Biochemist: Which surface of the target, a copper-binding protein from Pseudomonadota, does this minibinder cover?

The target sequence is: MKAIMKSVVCASLLLSSSMVWSAGDLAQRPERLQPIELGKLTETELLDYYMQPKEYTFVTGQSYRLKIQASGLKEYAFRAPDFFESIYIRKIEAGGVEIKGVGLSELEFEDVGEAEIFFVPVRAGEFPFYVKGHEERGMAGVFKVE

The starting binder is: PPPPGLTGAEARRARRKERRRKRSQRRNLRISREMLARARELLEEALAAQAAGEDVTDEDIAELRRMIRKAQRSIARLEAMP

Computed backbone of the complex, before any changes:
Amino acid sequence: MKAIMKSVVCASLLLSSSMVWSAGDLAQRPERLQPIELGKLTETELLDYYMQPKEYTFVTGQSYRLKIQASGLKEYAFRAPDFFESIYIRKIEAGGVEIKGVGLSELEFEDVGEAEIFFVPVRAGEFPFYVKGHEERGMAGVFKVE
Amino acid sequence: PPPPGLTGAEARRARRKERRRKRSQRRNLRISREMLARARELLEEALAAQAAGEDVTDEDIAELRRMIRKAQRSIARLEAMP
Repeated sequence: MKAIMKSVVCASLLLSSSMVWSAGDLAQRPERLQPIELGKLTETELLDYYMQPKEYTFVTGQSYRLKIQASGLKEYAFRAPDFFESIYIRKIEAGGVEIKGVGLSELEFEDVGEAEIFFVPVRAGEFPFYVKGHEERGMAGVFKVE
Repeated sequence: PPPPGLTGAEARRARRKERRRKRSQRRNLRISREMLARARELLEEALAAQAAGEDVTDEDIAELRRMIRKAQRSIARLEAMP
């Protein structure tokens, strides 16, 4: 009598690390981030050195869109030089204009307004951002790229 | 307004850009008008406090007056935009 043996091999799963990230999968729908606010009006105060958020975490290869919004309470020169060298800038939108094919050193807001940067981080690291000349007043933060 | 002769896709892109521009202008006007109103309220309070002998400096007053002038200039510029 032959025993019919059904071998059930439980494929154990080494499936684990779906390490999948892909710039191509996400480049068509950039993730919308909380805007950086530069200066804030409250019911009782005009907070001209206010800046929030102070920290972002990004994933290399993922597509993002980030607004920087100036209150007009002061002039603000937004800088993140090491970060700007570590990203692919798809475009910048400001005041109804799209700006493409750029390197970026600084966004200077002389008045109330906003700019939106569409980008893909291409190098992991931690990159400071700040408003020039107001770092000691707390207008400084960090972009963390994984 | 978009130039005549645009294709359908070009016309849709032009309308989106115009809507974004108008939305940005409305936001900036709202913020500037709020800044003006709030700075005027704070100036009135600061002047009253200084007259009452509270610790409000002439520099505090001057800064509020500067903020009022800046908001007025911003509003004028934004209202003059097409």

Structural biologist: Its two helices lie mostly over loops, where target L46, L73 and V112 offer hydrophobic surface beside acidic D48 and D111. All structures and outcomes here are computed predictions, untested by experiment.

Biochemist: The first candidate carries the binder mutations L42Y and E63Q. L42 rests on target L46, and E63 sits near the like-charged target D48. Is the prediction stronger, weaker or unchanged binding?

Structural biologist: Weaker. Y42 still touches target L46 and hydrogen-bonds to the target's T44 backbone, while Q63 has no lasting partner. Among other shifts, binder K70 loses its salt bridge to target D111, which may contribute.

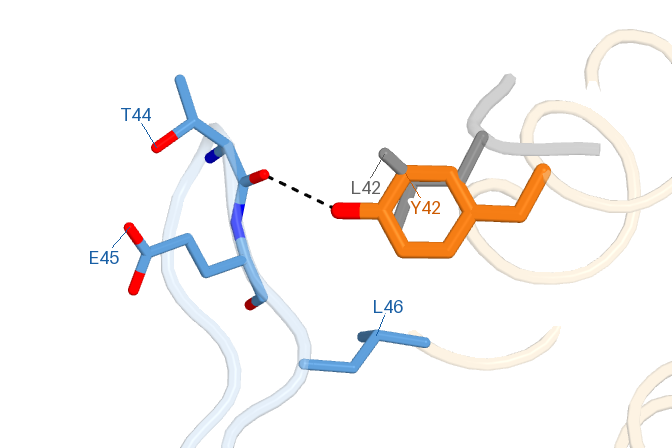
L42Y beside target T44, E45 and L46, with the old side chain gray, the new one orange and target residues blue. Each close-up shows one of several predicted models, with close polar atoms joined by dashes; the text goes by what most predictions agree on, which may be fewer bonds.

Biochemist: Back on the starting design, N28 touches target V112 and A39 grazes target L46. Do N28L and A39K improve predicted recognition?

Structural biologist: No, it worsens sharply, with no reliable placement of the binder. Either side chain may fit poorly, but their effects cannot be separated.

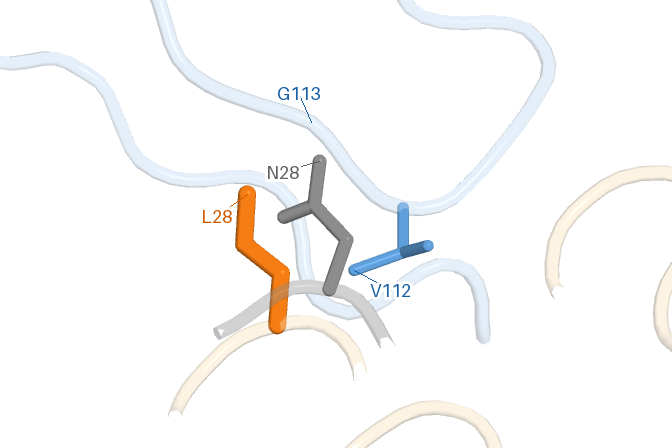
N28L beside target V112 and G113.

Biochemist: R38 hydrogen-bonds to the target's T42 backbone and lies against target E43 and L46, and L42 shares that leucine. Are R38E and L42E expected to increase affinity?

Structural biologist: No, a large decrease is expected, and the docking becomes uncertain. Glutamates probably suit neither the leucine nor its acidic loop.

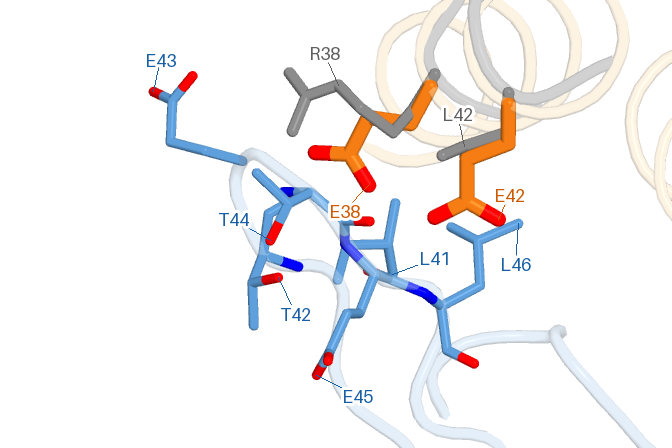
R38E and L42E, laid onto the earlier pose, beside target L41 through L46.

Biochemist: Next, R38I changes that same arginine, alongside K70R. Binder K70 touches target K74, hydrogen-bonds to the target's E110 backbone and forms a salt bridge with target D111. Stronger, weaker or unchanged?

Structural biologist: Much stronger in the prediction, making this the best design so far. I38 nestles against target L41 and L46, while R70 hydrogen-bonds to the backbone of target G72, K74 and E110. Isoleucine plausibly suits the leucines, and arginine's broad tip can reach several backbone oxygens, though neither earns the credit alone.

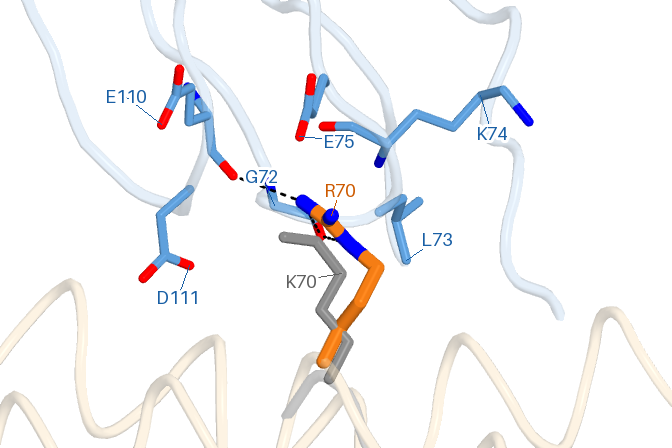
K70R beside target G72, K74, E110 and D111.

Biochemist: With both carried forward, do R20E and A39Q improve recognition? R20 only brushes target E93, as A39 does target L46.

Structural biologist: No, predicted recognition is far worse, with no dependable pose. Such faint contacts explain little, although glutamate might be repelled by target E93.

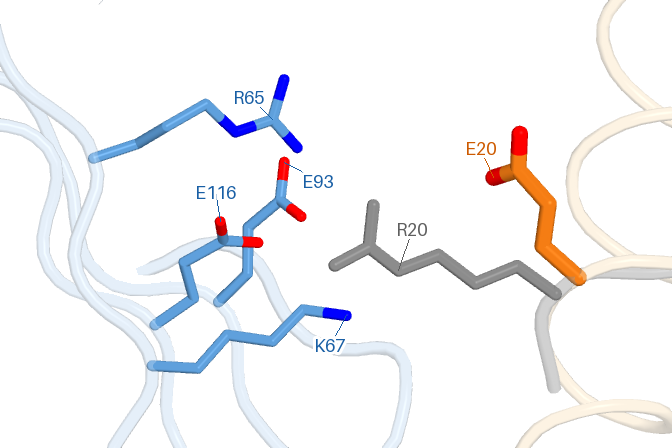
R20E, laid onto the earlier pose, near target R65, K67, E93 and E116.

Biochemist: R27 leans on target Q69, and R77 forms a salt bridge with target D111. Should R27A and R77E raise affinity?

Structural biologist: No, a steep fall is expected, and the binder's position is unresolved. Placing a negative charge opposite target D111 is a likely cause.

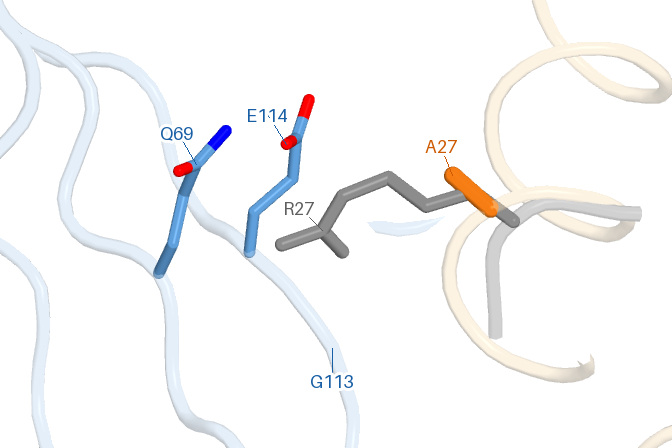
R27A, laid onto the earlier pose, near target Q69 and E114.

Biochemist: How would you class E34L with R70P: stronger, weaker or unchanged? E34 skims target L41, while R70 holds the backbone of target G72, K74 and E110.

Structural biologist: Predicted to be much weaker, without a convincing complex. Proline cannot supply arginine's hydrogen bonds and probably disturbs the second helix.

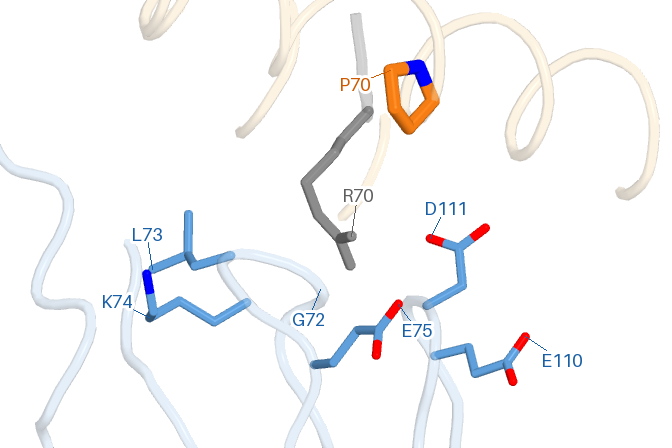
R70P beside target G72, K74 and E110.

Biochemist: Does recognition improve with L42W and R70L, replacing the leucine on target L46 and that backbone-binding arginine?

Structural biologist: No, modelled recognition worsens. The binder adopts a different pose, with W42 against target T60, G61, V120 and V122, and L70 against target Y88. Losing the arginine while adding hydrophobic bulk may favor this other surface.

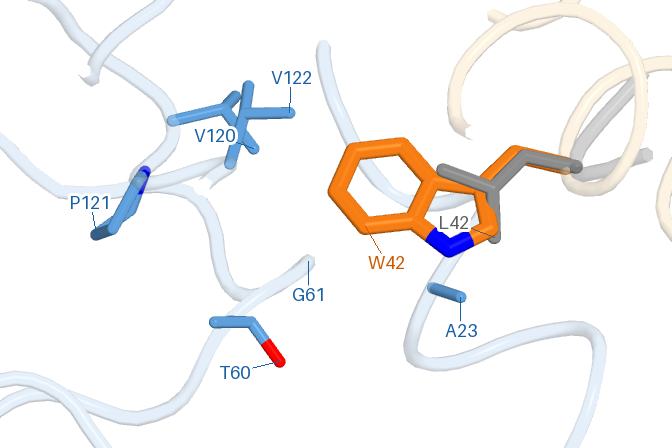
L42W near target T60, G61, V120 and V122, with the old binder laid onto the new pose.

Biochemist: R20 grazes target E93, and N28 sits on target V112. Is higher affinity expected from R20Y and N28R?

Structural biologist: No, much lower affinity is expected, and no clear arrangement emerges. Arginine may be too large for the spot against target V112, though the tyrosine could also matter.

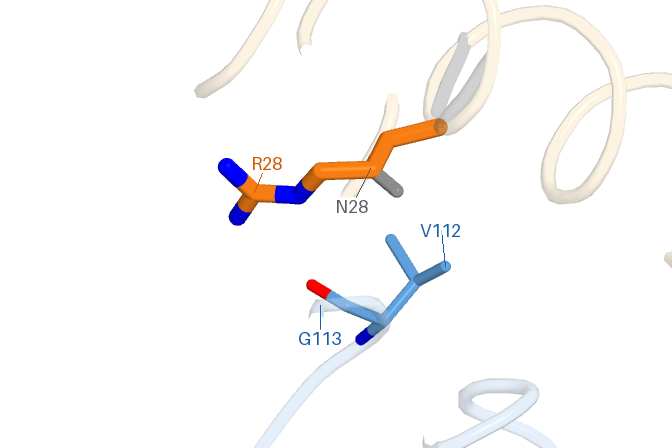
N28R, laid onto the earlier pose, beside target V112 and G113.

Biochemist: E34 and L78 only just reach target L41 and V112, respectively. Are E34I and L78F predicted to strengthen binding, weaken it or leave it alone?

Structural biologist: Weaken it greatly, leaving the pose in doubt. Those marginal contacts do not explain so large a loss.

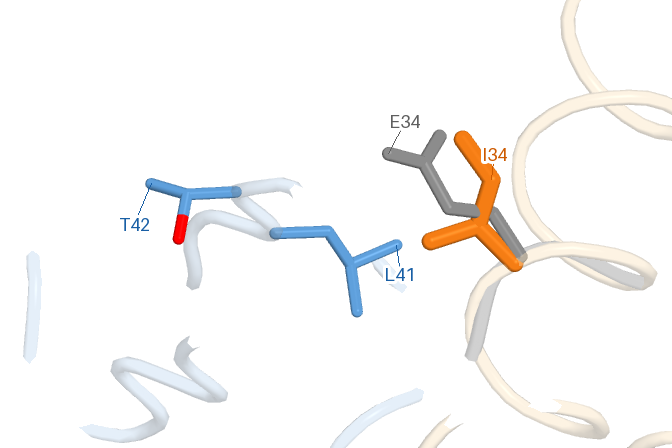
E34I beside target L41 and T42.

Biochemist: Do R27L and E34L confer better recognition? R27 lies against target Q69, and E34 at the edge of target L41.

Structural biologist: No, predicted recognition is about the same, so neither is kept. L27 has no persistent contact, while L34 settles against target L41, perhaps an even trade. This tolerance suggests that R77E and R70P were the main problems in their earlier pairings.

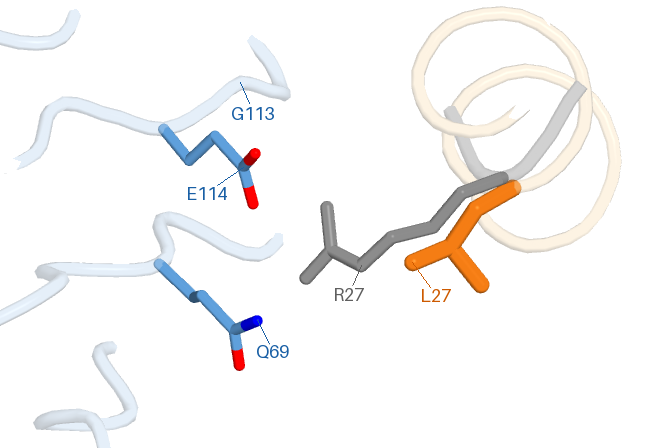
R27L near target Q69, G113 and E114.

Biochemist: From those same contacts with target Q69 and L41, should R27K and E34G increase affinity?

Structural biologist: Yes, an increase is expected, and this becomes the best design so far. K27 only skims target Q69 and E114, and G34 hardly meets target L41, but binder I38 gains contact with target T44 and E45. Removing the glutamate may let that acidic loop sit closer, although the mutations are not tested separately.

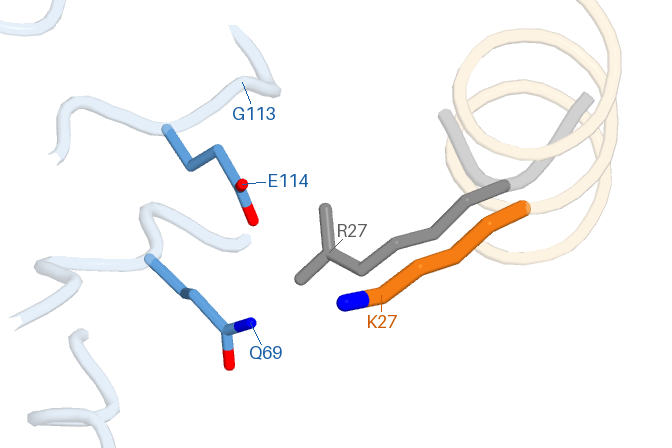
R27K near target Q69, G113 and E114.

Biochemist: With those retained, I31 fits against target L41, S71 and V112, and G34 brushes target L41. Where do I31V and G34A fall: stronger, weaker or unchanged?

Structural biologist: Far weaker by prediction, with no trustworthy placement. Valine may underfill the isoleucine's space, or alanine may crowd the nearby loop.

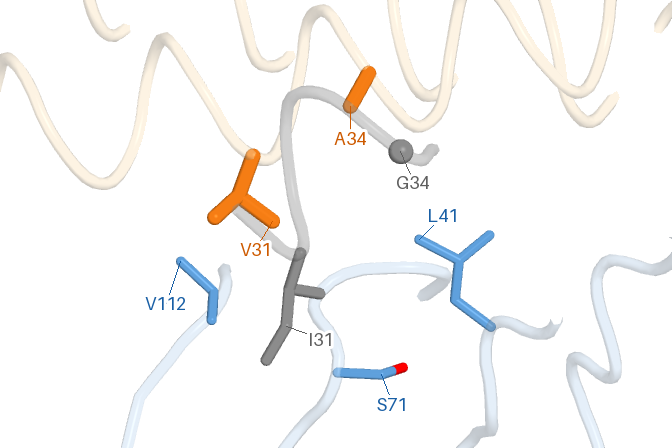
I31V and G34A beside target L41, S71 and V112.

Biochemist: I31L and R70Y alter that same isoleucine and the arginine bonded to target G72, K74 and E110. Is recognition improved?

Structural biologist: No, computed recognition drops steeply, and the interface is uncertain. Tyrosine cannot reproduce arginine's spread of hydrogen bonds, and leucine's different branching may fit less well.

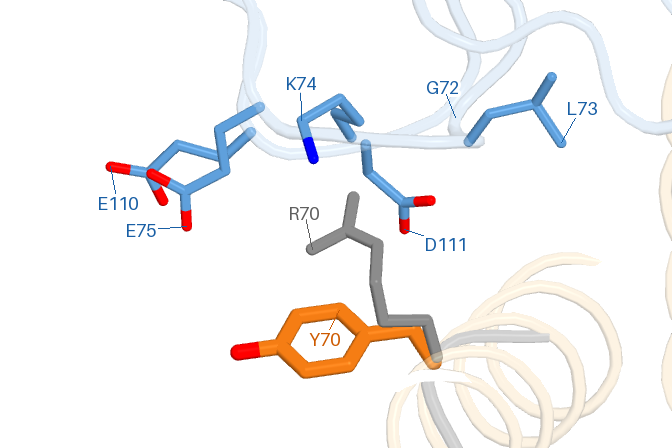
R70Y, laid onto the earlier pose, beside target G72, K74 and E110.

Biochemist: M67 touches target L46 and L73, and binder S74 hydrogen-bonds to target D111. Would you expect M67Y and S74K to raise affinity?

Structural biologist: No, a large decrease is expected, with no settled pose. Both replacements are bulkier and may crowd the interface, even though lysine's charge complements the aspartate.

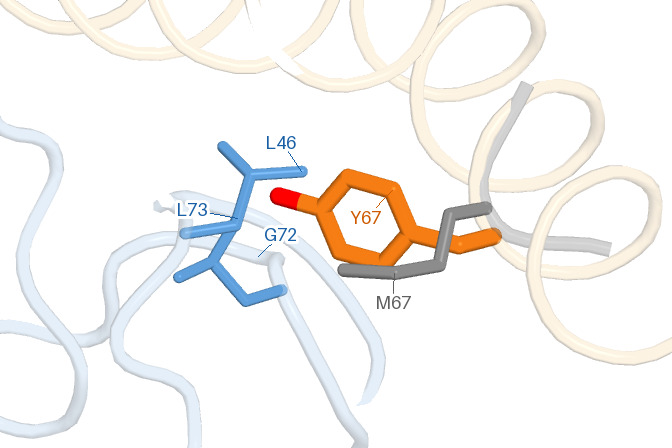
M67Y, laid onto the earlier pose, beside target L46, G72 and L73.

Biochemist: L42 and M67 both cover target L46, with M67 also reaching target L73. Is the candidate with L42V and M67P stronger, weaker or no different?

Structural biologist: Predicted binding is much weaker, and the docking is unreliable. Proline probably distorts the helix, and both shorter residues may leave the target leucines uncovered.

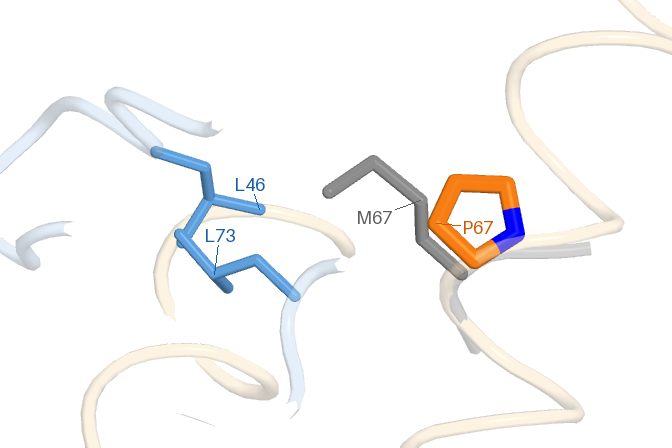
M67P, laid onto the earlier pose, beside target L46 and L73.

Biochemist: E63 remains near target D48, while R77 pairs with target D111 and hydrogen-bonds to the target's V112 backbone. Do E63R and R77K improve recognition?

Structural biologist: No, it is predicted to worsen greatly, with no well-defined complex. Lysine may be unable to bridge both of arginine's partners, and relieving the like-charge pairing does not rescue the candidate.

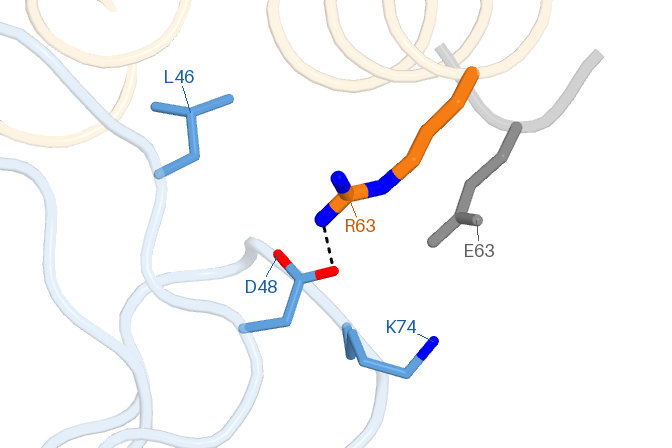
E63R near target L46, D48 and K74.

Biochemist: Is affinity expected to rise with N28T and E63K, which replace the asparagine on target V112 and the glutamate near target D48?

Structural biologist: No, a large fall is expected, and the binder cannot be placed with confidence. Threonine may fit the helix or target V112 poorly. Every candidate changing E63 has also lost ground, which its contacts do not explain.

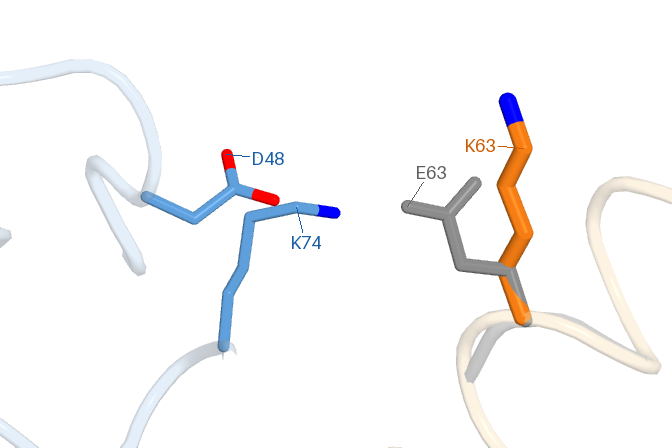
E63K, laid onto the earlier pose, near target D48 and K74.

Biochemist: I31 contacts target L41, S71 and V112, and R77 holds target D111 and V112. Do I31V and R77L give stronger, weaker or unchanged binding?

Structural biologist: Much weaker predicted binding, without a credible pose. Leucine cannot make arginine's polar contacts, and another loss involving I31V suggests, without proving, that valine is too small.

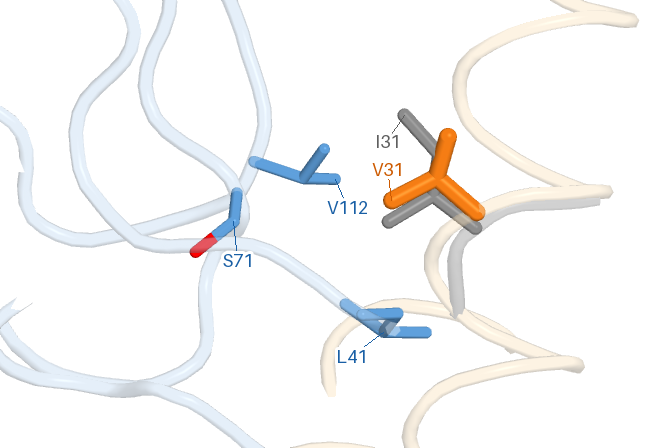
I31V, laid onto the earlier pose, beside target L41, S71 and V112.

Biochemist: Which design comes out best overall?

Structural biologist: The one carrying R27K, E34G, R38I and K70R. It is predicted to be far better than the start, with a confidently modelled interface.

Its sequence is: PPPPGLTGAEARRARRKERRRKRSQRKNLRISRGMLAIARELLEEALAAQAAGEDVTDEDIAELRRMIRRAQRSIARLEAMP

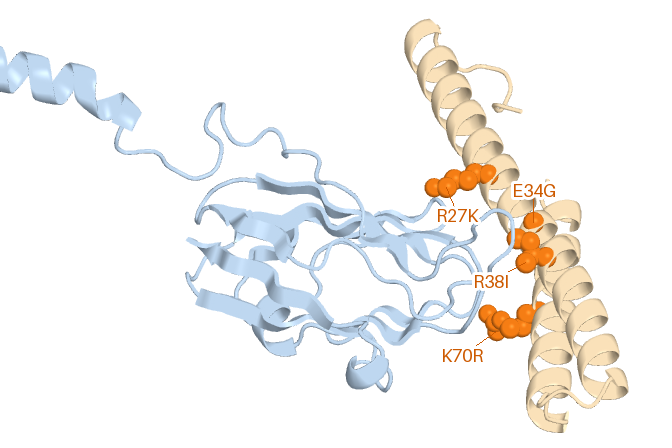
The whole final complex, with the target pale blue, the binder pale orange and side chains that differ from the start as orange spheres.

Biochemist: So what does this target want from a binder?

Structural biologist: The predictions favor a hydrophobic face of binder I31, M35, I38, L42 and M67 over target L41, L46, L73 and V112. Beside it, they favor hydrogen-bond donors: R70 for the target's loop backbone, and a small S74 and positively charged R77 for target D111. They also favor keeping binder N28 and E63, while positions 27 and 34 are more forgiving, doing best as lysine and glycine together.

They disfavor new acids facing the acidic loops, prolines within the second helix, added bulk at close contacts, and even conservative replacements of I31 or R77. Because the mutations come in pairs, each preference at a single position remains an inference, and the case for M35 rests on its contacts alone.